# Design review: a nanobody against a DUF4428 domain-containing protein

The target is a DUF4428 domain-containing protein from Eubacteriales.

Target sequence: MSRCVKCGKELNPIDVGLSKKLINRGATEFLCKACLAEKFAVTEALLDEKVRAFRAAGCVLFPPEDKE

Starting nanobody, numbered sequentially along the chain: QVQLVETGGGLVQPGGSLRLSCTASGFNFSDNNMNWVRQAPGKGLEWLSGINAALDVPYYADSVKGRFTISRDNAKNTLYLQMNSLQPDDTAVYFCAKPATDTYGIPRTTDGLDYWGQGTQVTVSS

In silico complex, binder last:
Amino acid sequence: MSRCVKCGKELNPIDVGLSKKLINRGATEFLCKACLAEKFAVTEALLDEKVRAFRAAGCVLFPPEDKE
Amino acid sequence: QVQLVETGGGLVQPGGSLRLSCTASGFNFSDNNMNWVRQAPGKGLEWLSGINAALDVPYYADSVKGRFTISRDNAKNTLYLQMNSLQPDDTAVYFCAKPATDTYGIPRTTDGLDYWGQGTQVTVSS
């Protein structure tokens, strides 16, 4: 179970994927989306938009969501 | 093979403007963080500006914020630096540079920049 190294929040797969995409593909320490937004001086909404674009382009860090 | 070639340097008067270009080849330009760095005579390397490829968001050192603008044209594999309000202490060799990986955080230092062009001289003098 991974936690944000800055705030301690429990991370979901999107947080891990964003950390690897934006910082280091081989990272073993991660930031949550909120801390990433702060670090890069952008909004969480922008990060959400980028995740959708990465997923649509087939980026392996953001696999399609599971079916219900 | 990665190649980066800077052009657009030259002699300019104080208060003047120049636009530098960096033509890239040998890698996927649109997926790579790109950076401008300079080295003034007798000084160390100074990171000036970078663009995060994943976010398409520019970043600037405080020393150039408001005067310099980084941009890119992915169709031409070219990175640009528009430099306005140039002063004598902007005199330096200007380099474009990139890390080895496709992404690499916010580039605010010269550490972690693995590929460099040969540089272009900018001289600001009366």

All structures and binding effects described here are computed, and none has been measured.

## CDR2 and CDR3 around target L22 and F40

Step 1 makes the swaps L55Y in CDR2 and I106M in CDR3, and predicted affinity falls against the template, meaning the best design so far, here the starting nanobody. Binder L55 rests against target L22 and F40, a hydrophobic pair well suited to leucine, while binder I106 has no consistent partner. The variant cannot be placed reliably on the target, so its contacts are unknown. A larger, more polar tyrosine may fit the pair poorly.

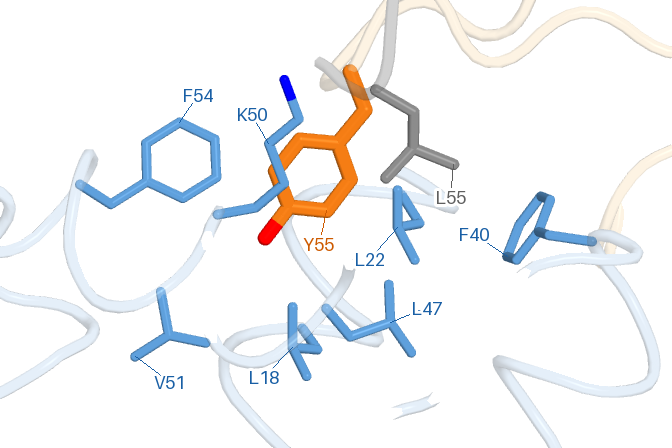
L55Y near target L22, F40, L47 and K50, with the old side chain in gray, the new one in orange and target residues in blue. These views use one predicted model apiece and draw its polar contacts as dashes; only those that persist from model to model count as bonds in the text.

Step 2 pairs Y59M in CDR2 with G105F in CDR3, and the predicted effect is negative. Binder Y59 lies against target F40 and hydrogen bonds to its backbone, while binder G105 shares a backbone hydrogen bond with target L22. No dependable binding geometry emerges for the variant. Methionine lacks tyrosine's ring and hydroxyl, and phenylalanine adds bulk where there was none, so either could be responsible.

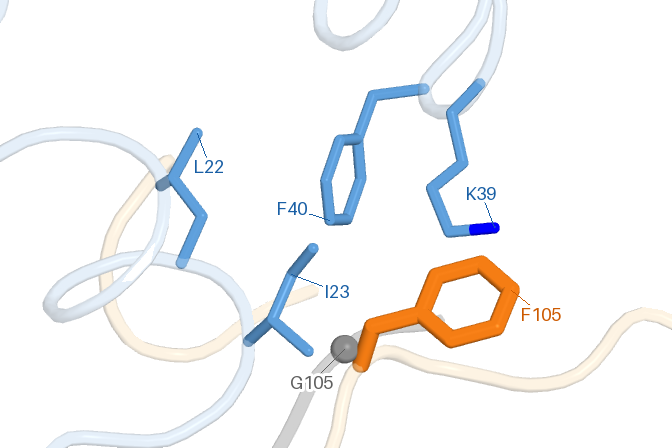
G105F beside target L22, I23, K39 and F40.

In step 3, G105E and P107G leave predicted affinity about the same. Binder E105 gives up glycine's backbone bond to target L22, but leans on target K39 and F40 and forms a salt bridge with the lysine. Binder position 107 has no regular contact before or after. The gains and losses may cancel, and the template is unchanged.

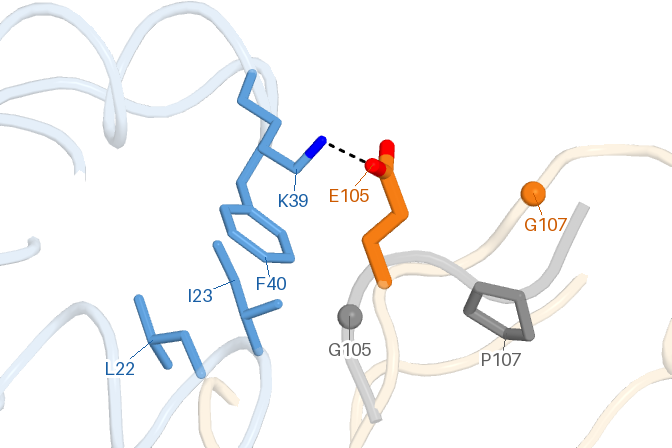
G105E and P107G with target L22, I23, K39 and F40.

Step 4 combines A54Y in CDR2 with T103V in CDR3, and predicted affinity is lower. The methyl group of binder A54 sits against target K21 and F54, whereas binder T103 only grazes target K21, L22 and I23. The variant's placement is too uncertain for contacts to explain the loss.

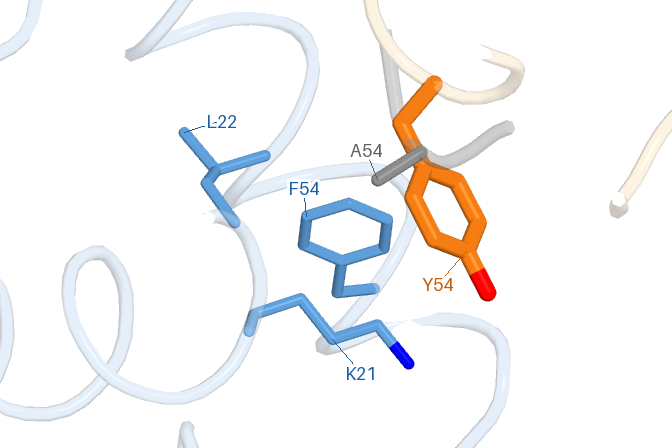
A54Y near target K21, L22 and F54.

## CDR3 and the surface around target I23 and K39

With Y104R and G105P, step 5 has a roughly neutral predicted effect and is not carried forward. Binder Y104 brushes target L22 and I23, and arginine brushes only I23. Binder P105, which has no backbone NH to donate, trades glycine's hydrogen bond for packing against target K39 and F40, apparently an even exchange.

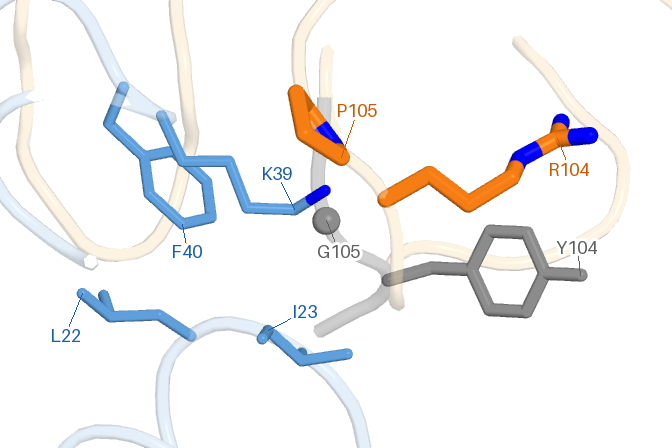
Y104R and G105P with target L22, I23, K39 and F40.

Step 6 introduces I106S and T110V, and predicted affinity falls. Neither original CDR3 residue holds a lasting contact, and the variant has no trustworthy placement, so contacts do not explain the result. An effect on the loop's own shape is possible.

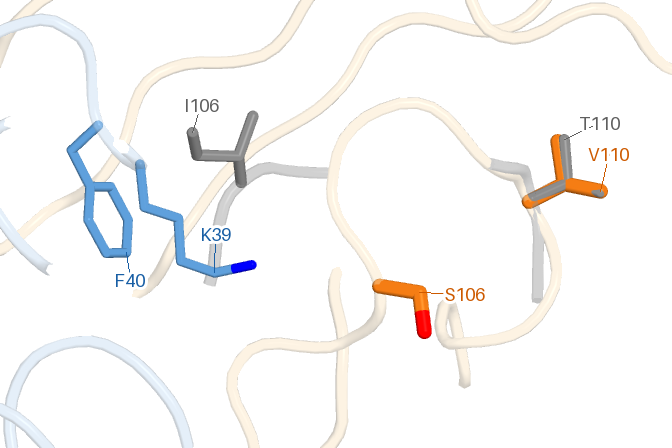
I106S and T110V, with the variant laid onto the template's pose, near target K39 and F40.

Step 7 makes the single swap T103A, and predicted affinity is essentially unchanged. Threonine's faint contacts with target K21, L22 and I23 disappear, while binder Y104 settles against target I23. The threonine side chain seems to contribute little, though it stays in the template.

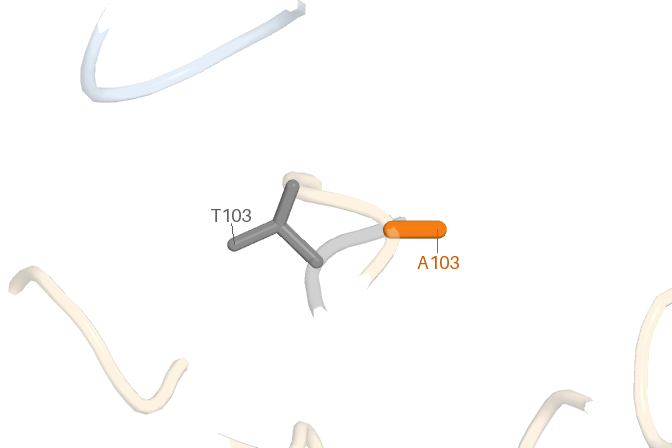
T103A, with the old binder laid onto the new pose and no target residue close enough to draw.

Step 8 joins G105D to I106S, with a negative predicted effect. The swaps replace the glycine bonded to target L22 and its uninvolved neighbour, and the new contacts cannot be assigned. I106S also appears in the loss at step 6, which casts suspicion on it without isolating it.

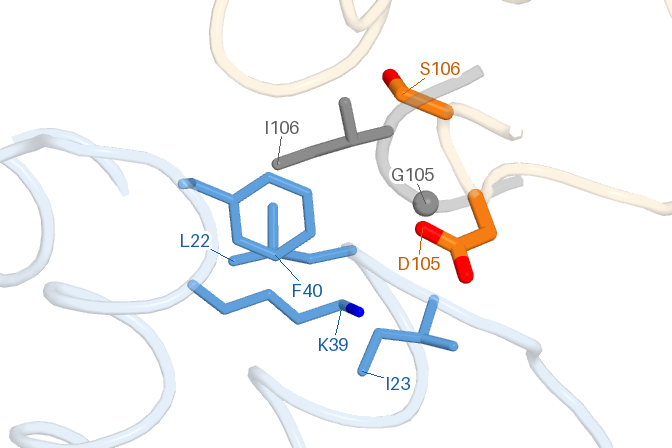
G105D and I106S with target L22, I23, K39 and F40.

## The target backbone at F40, L22 and I23

In step 9, Y59F and I106W give lower predicted affinity. Phenylalanine keeps the ring that binder Y59 lays against target F40, but lacks the hydroxyl for bonding to that residue's backbone. This is a plausible cost, although the variant's position is unresolved and binder I106, still without a regular partner, changes too.

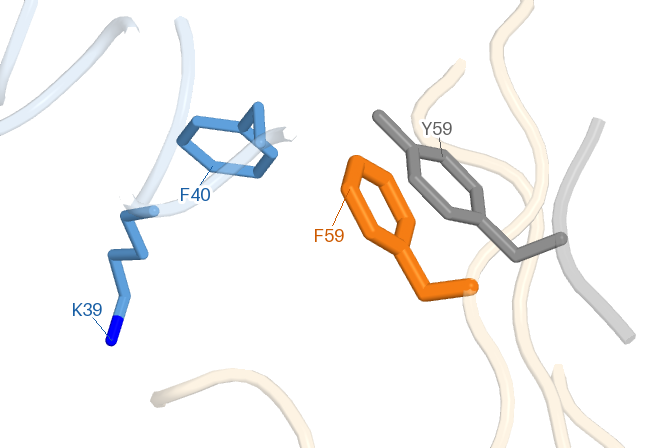
Y59F beside target K39 and F40.

Step 10 brings N52H in CDR2 together with T103N, and predicted affinity rises sharply. Binder N52 only skims target L22 and F40, whereas histidine packs against both and hydrogen bonds to the backbone of L22. Its ring offers a flat face for hydrophobic neighbours and nitrogens for polar ones. Binder N103 keeps none of threonine's light contacts, so histidine is the likelier source of the gain, though it is not tested alone. Both swaps enter the template.

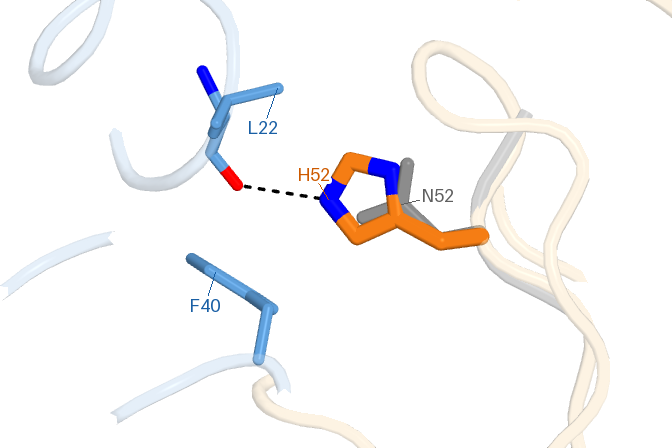
N52H with target L22 and F40.

Step 11 applies L55I and Y59E, and the predicted effect is strongly negative. In this template, binder L55 touches target L22 and F40 and bonds through its backbone to target K50, while binder Y59 keeps its hold on target F40. The variant yields no reliable complex. Isoleucine branches closer to the backbone and may pack differently, and glutamate would put a charge where an aromatic ring meets a hydrophobic partner.

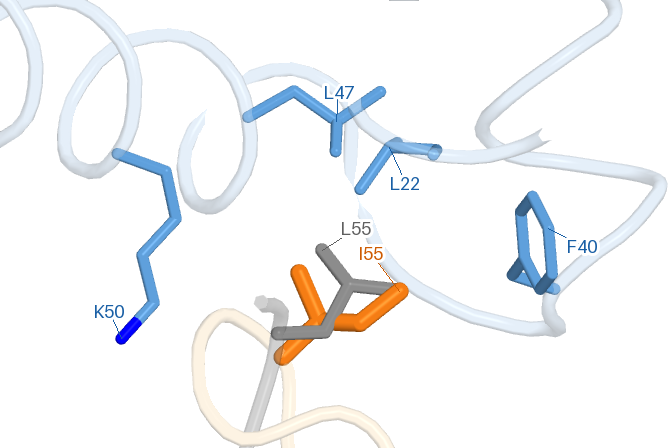
L55I among target L22, F40, L47 and K50.

Step 12 tries G105D alone, and predicted affinity is higher. Binder G105 has no stable contact in this template. Aspartate forms a salt bridge with target K39, packs against target I23 and shares a backbone hydrogen bond with it. Next door, binder Y104 gains packing with target L22 and N24. D105 joins the template.

The same swap is part of the loss in step 8, where it comes with I106S and without H52 and N103, so context matters. Glutamate also reaches target K39 in step 3 with no net gain, which suggests that the benefit involves how the loop sits on target I23 as well as charge.

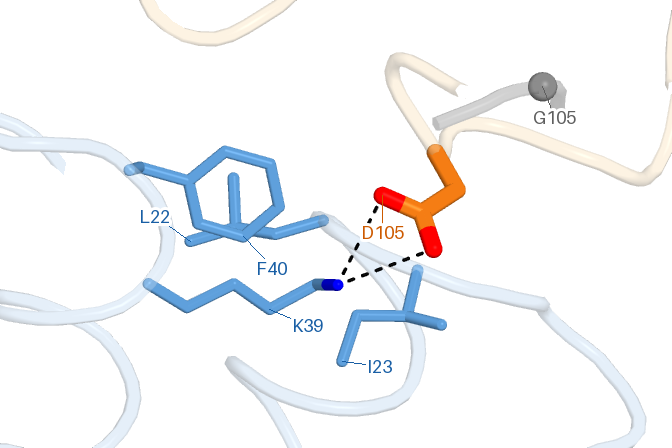
G105D beside target L22, I23, K39 and F40.

## CDR2 near target F54 and K50, and CDR3 near target R25

Under H52V and A54W in step 13, predicted affinity falls steeply. Valine cannot reproduce the side-chain hydrogen bond from binder H52 to target L22, and offers less surface to target L22 and F40. Tryptophan replaces the small alanine against target K21 and F54. With no credible geometry for the variant, this step cannot separate the two.

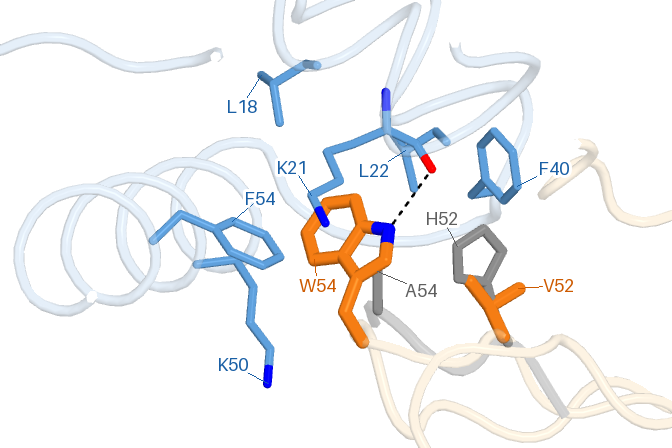
A54W and H52V with target K21, L22, F40 and F54.

Step 14 combines Y59M with D102R in CDR3, and predicted affinity is much lower. Binder M59 loses tyrosine's hydrogen bond and merely grazes target K39 and F40. Binder R102 loses aspartate's backbone bond to target R25 and only skims target I23 through G26, while binder Y104 comes away from target N24 and R25. Arginine may be repelled by target R25, but both loops lose contacts and either swap could dominate.

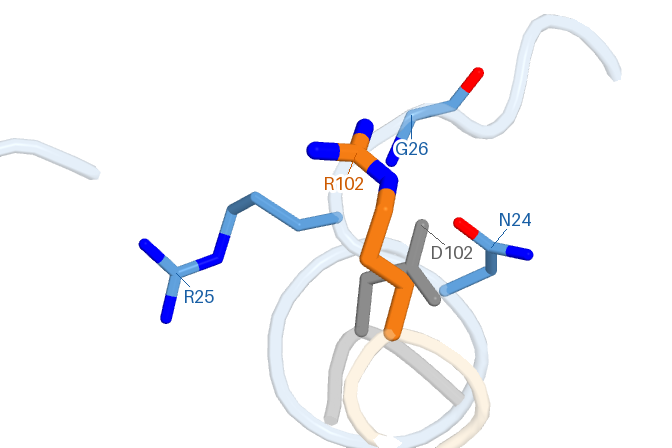
D102R near target N24, R25 and G26.

Step 15 makes A54Y and Y59V, with a large negative predicted effect. Binder Y54 keeps alanine's partners, target K21 and F54, adds target L22 and bonds through its backbone to target K50. Binder L55 loses its own bond to that lysine, and binder Y104 loses target N24. Binder V59 no longer engages target F40. Since position 54 stays in contact, the short valine is the more probable cause.

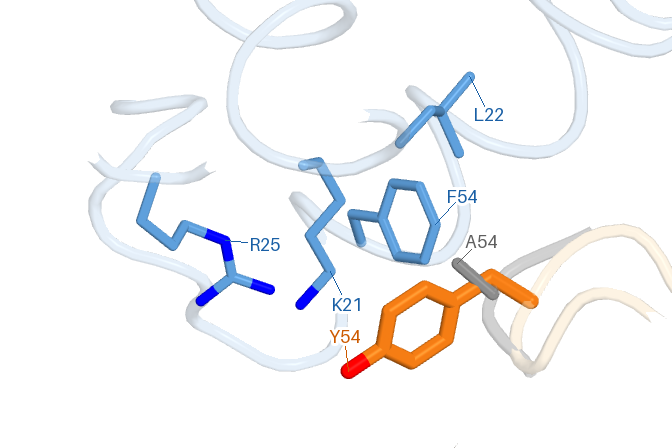
A54Y with target K21, L22, R25 and F54.

In step 16, A54W and D102N leave predicted affinity about level, and neither is kept. Binder W54 still lies against target K21 and F54 and takes over the backbone bond to target K50 from binder L55. Binder N102 preserves the backbone bond to target R25, although binder Y104 loses packing with target N24 and R25. Position 54 thus appears able to hold a large ring, which points to H52V as the main cost in step 13.

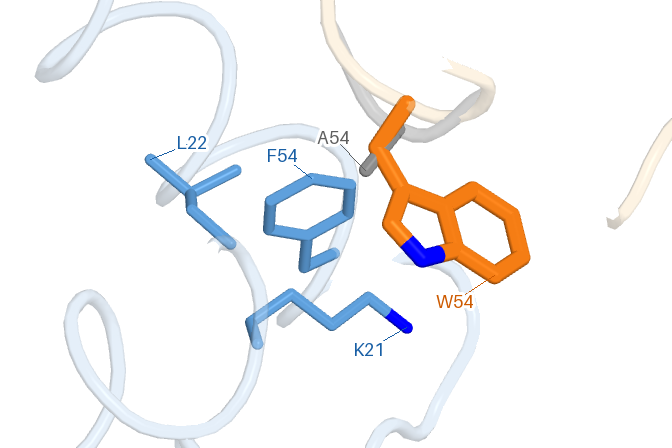
A54W beside target K21, L22 and F54.

Step 17 pairs D56E in CDR2 with D102G, and the predicted effect is positive. Binder D56 hardly reaches target K50, while glutamate, longer by a methylene, forms a salt bridge with it. Binder G102 retains the backbone bond to target R25 without any side chain, and binder Y104 loses contact with target N24. The salt bridge is a plausible source of the gain, though glycine's flexibility may also contribute. Both swaps are kept.

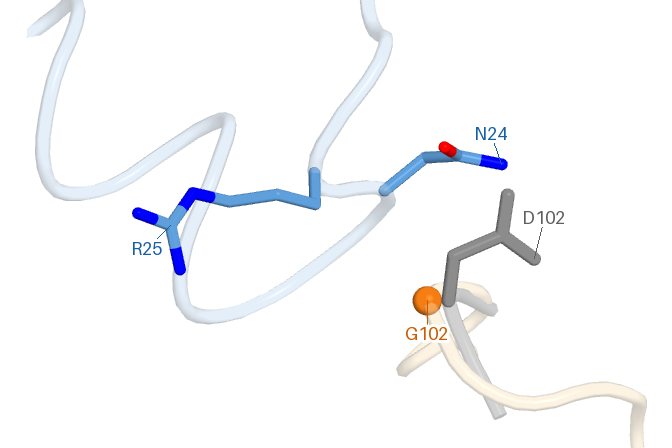
D102G with target N24 and R25.

## The whole interface

The best design overall comes from step 17 and carries N52H, D56E, D102G, T103N and G105D. Its predicted affinity is much higher than the starting nanobody's, and its interface is modelled with confidence.

Final sequence: QVQLVETGGGLVQPGGSLRLSCTASGFNFSDNNMNWVRQAPGKGLEWLSGIHAALEVPYYADSVKGRFTISRDNAKNTLYLQMNSLQPDDTAVYFCAKPATGNYDIPRTTDGLDYWGQGTQVTVSS

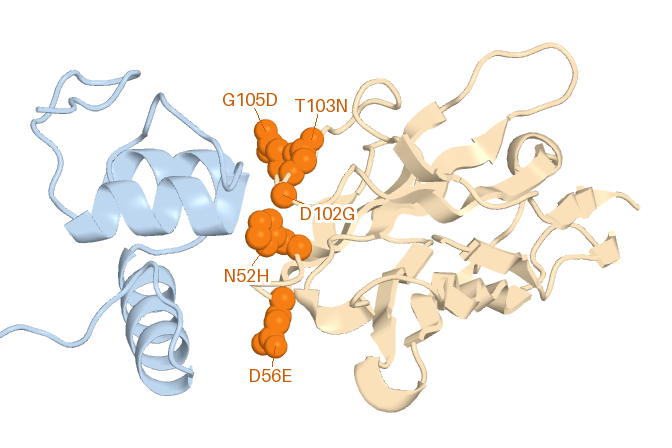
The final complex, with the target in pale blue, the binder in pale orange and the side chains that differ from the start as orange spheres.

The predictions favor a binder that covers target L22 and F40 with CDR2 and also hydrogen bonds to their backbone. That calls for rings with polar groups, histidine at binder position 52 and tyrosine at 59, with leucine at 55 for hydrophobic packing. Alanine at 54 is enough against target K21 and F54, and larger rings show no predicted advantage.

Around this patch, they favor acidic side chains that reach the target's lysines: glutamate at binder position 56 for K50, and aspartate at 105 for K39 once H52 and N103 are present. In CDR3, binder G102 makes a backbone bond with target R25, and binder Y104 and D105 do the same with target I23. That tyrosine also packs across target K21, L22, I23 and R25.

The predictions argue against replacing binder Y59 or L55, placing valine at 52 or arginine at 102, and altering I106, even though it shows no consistent target contact. Each of these cautions rests on paired swaps, and the one for Y59 has the broadest support.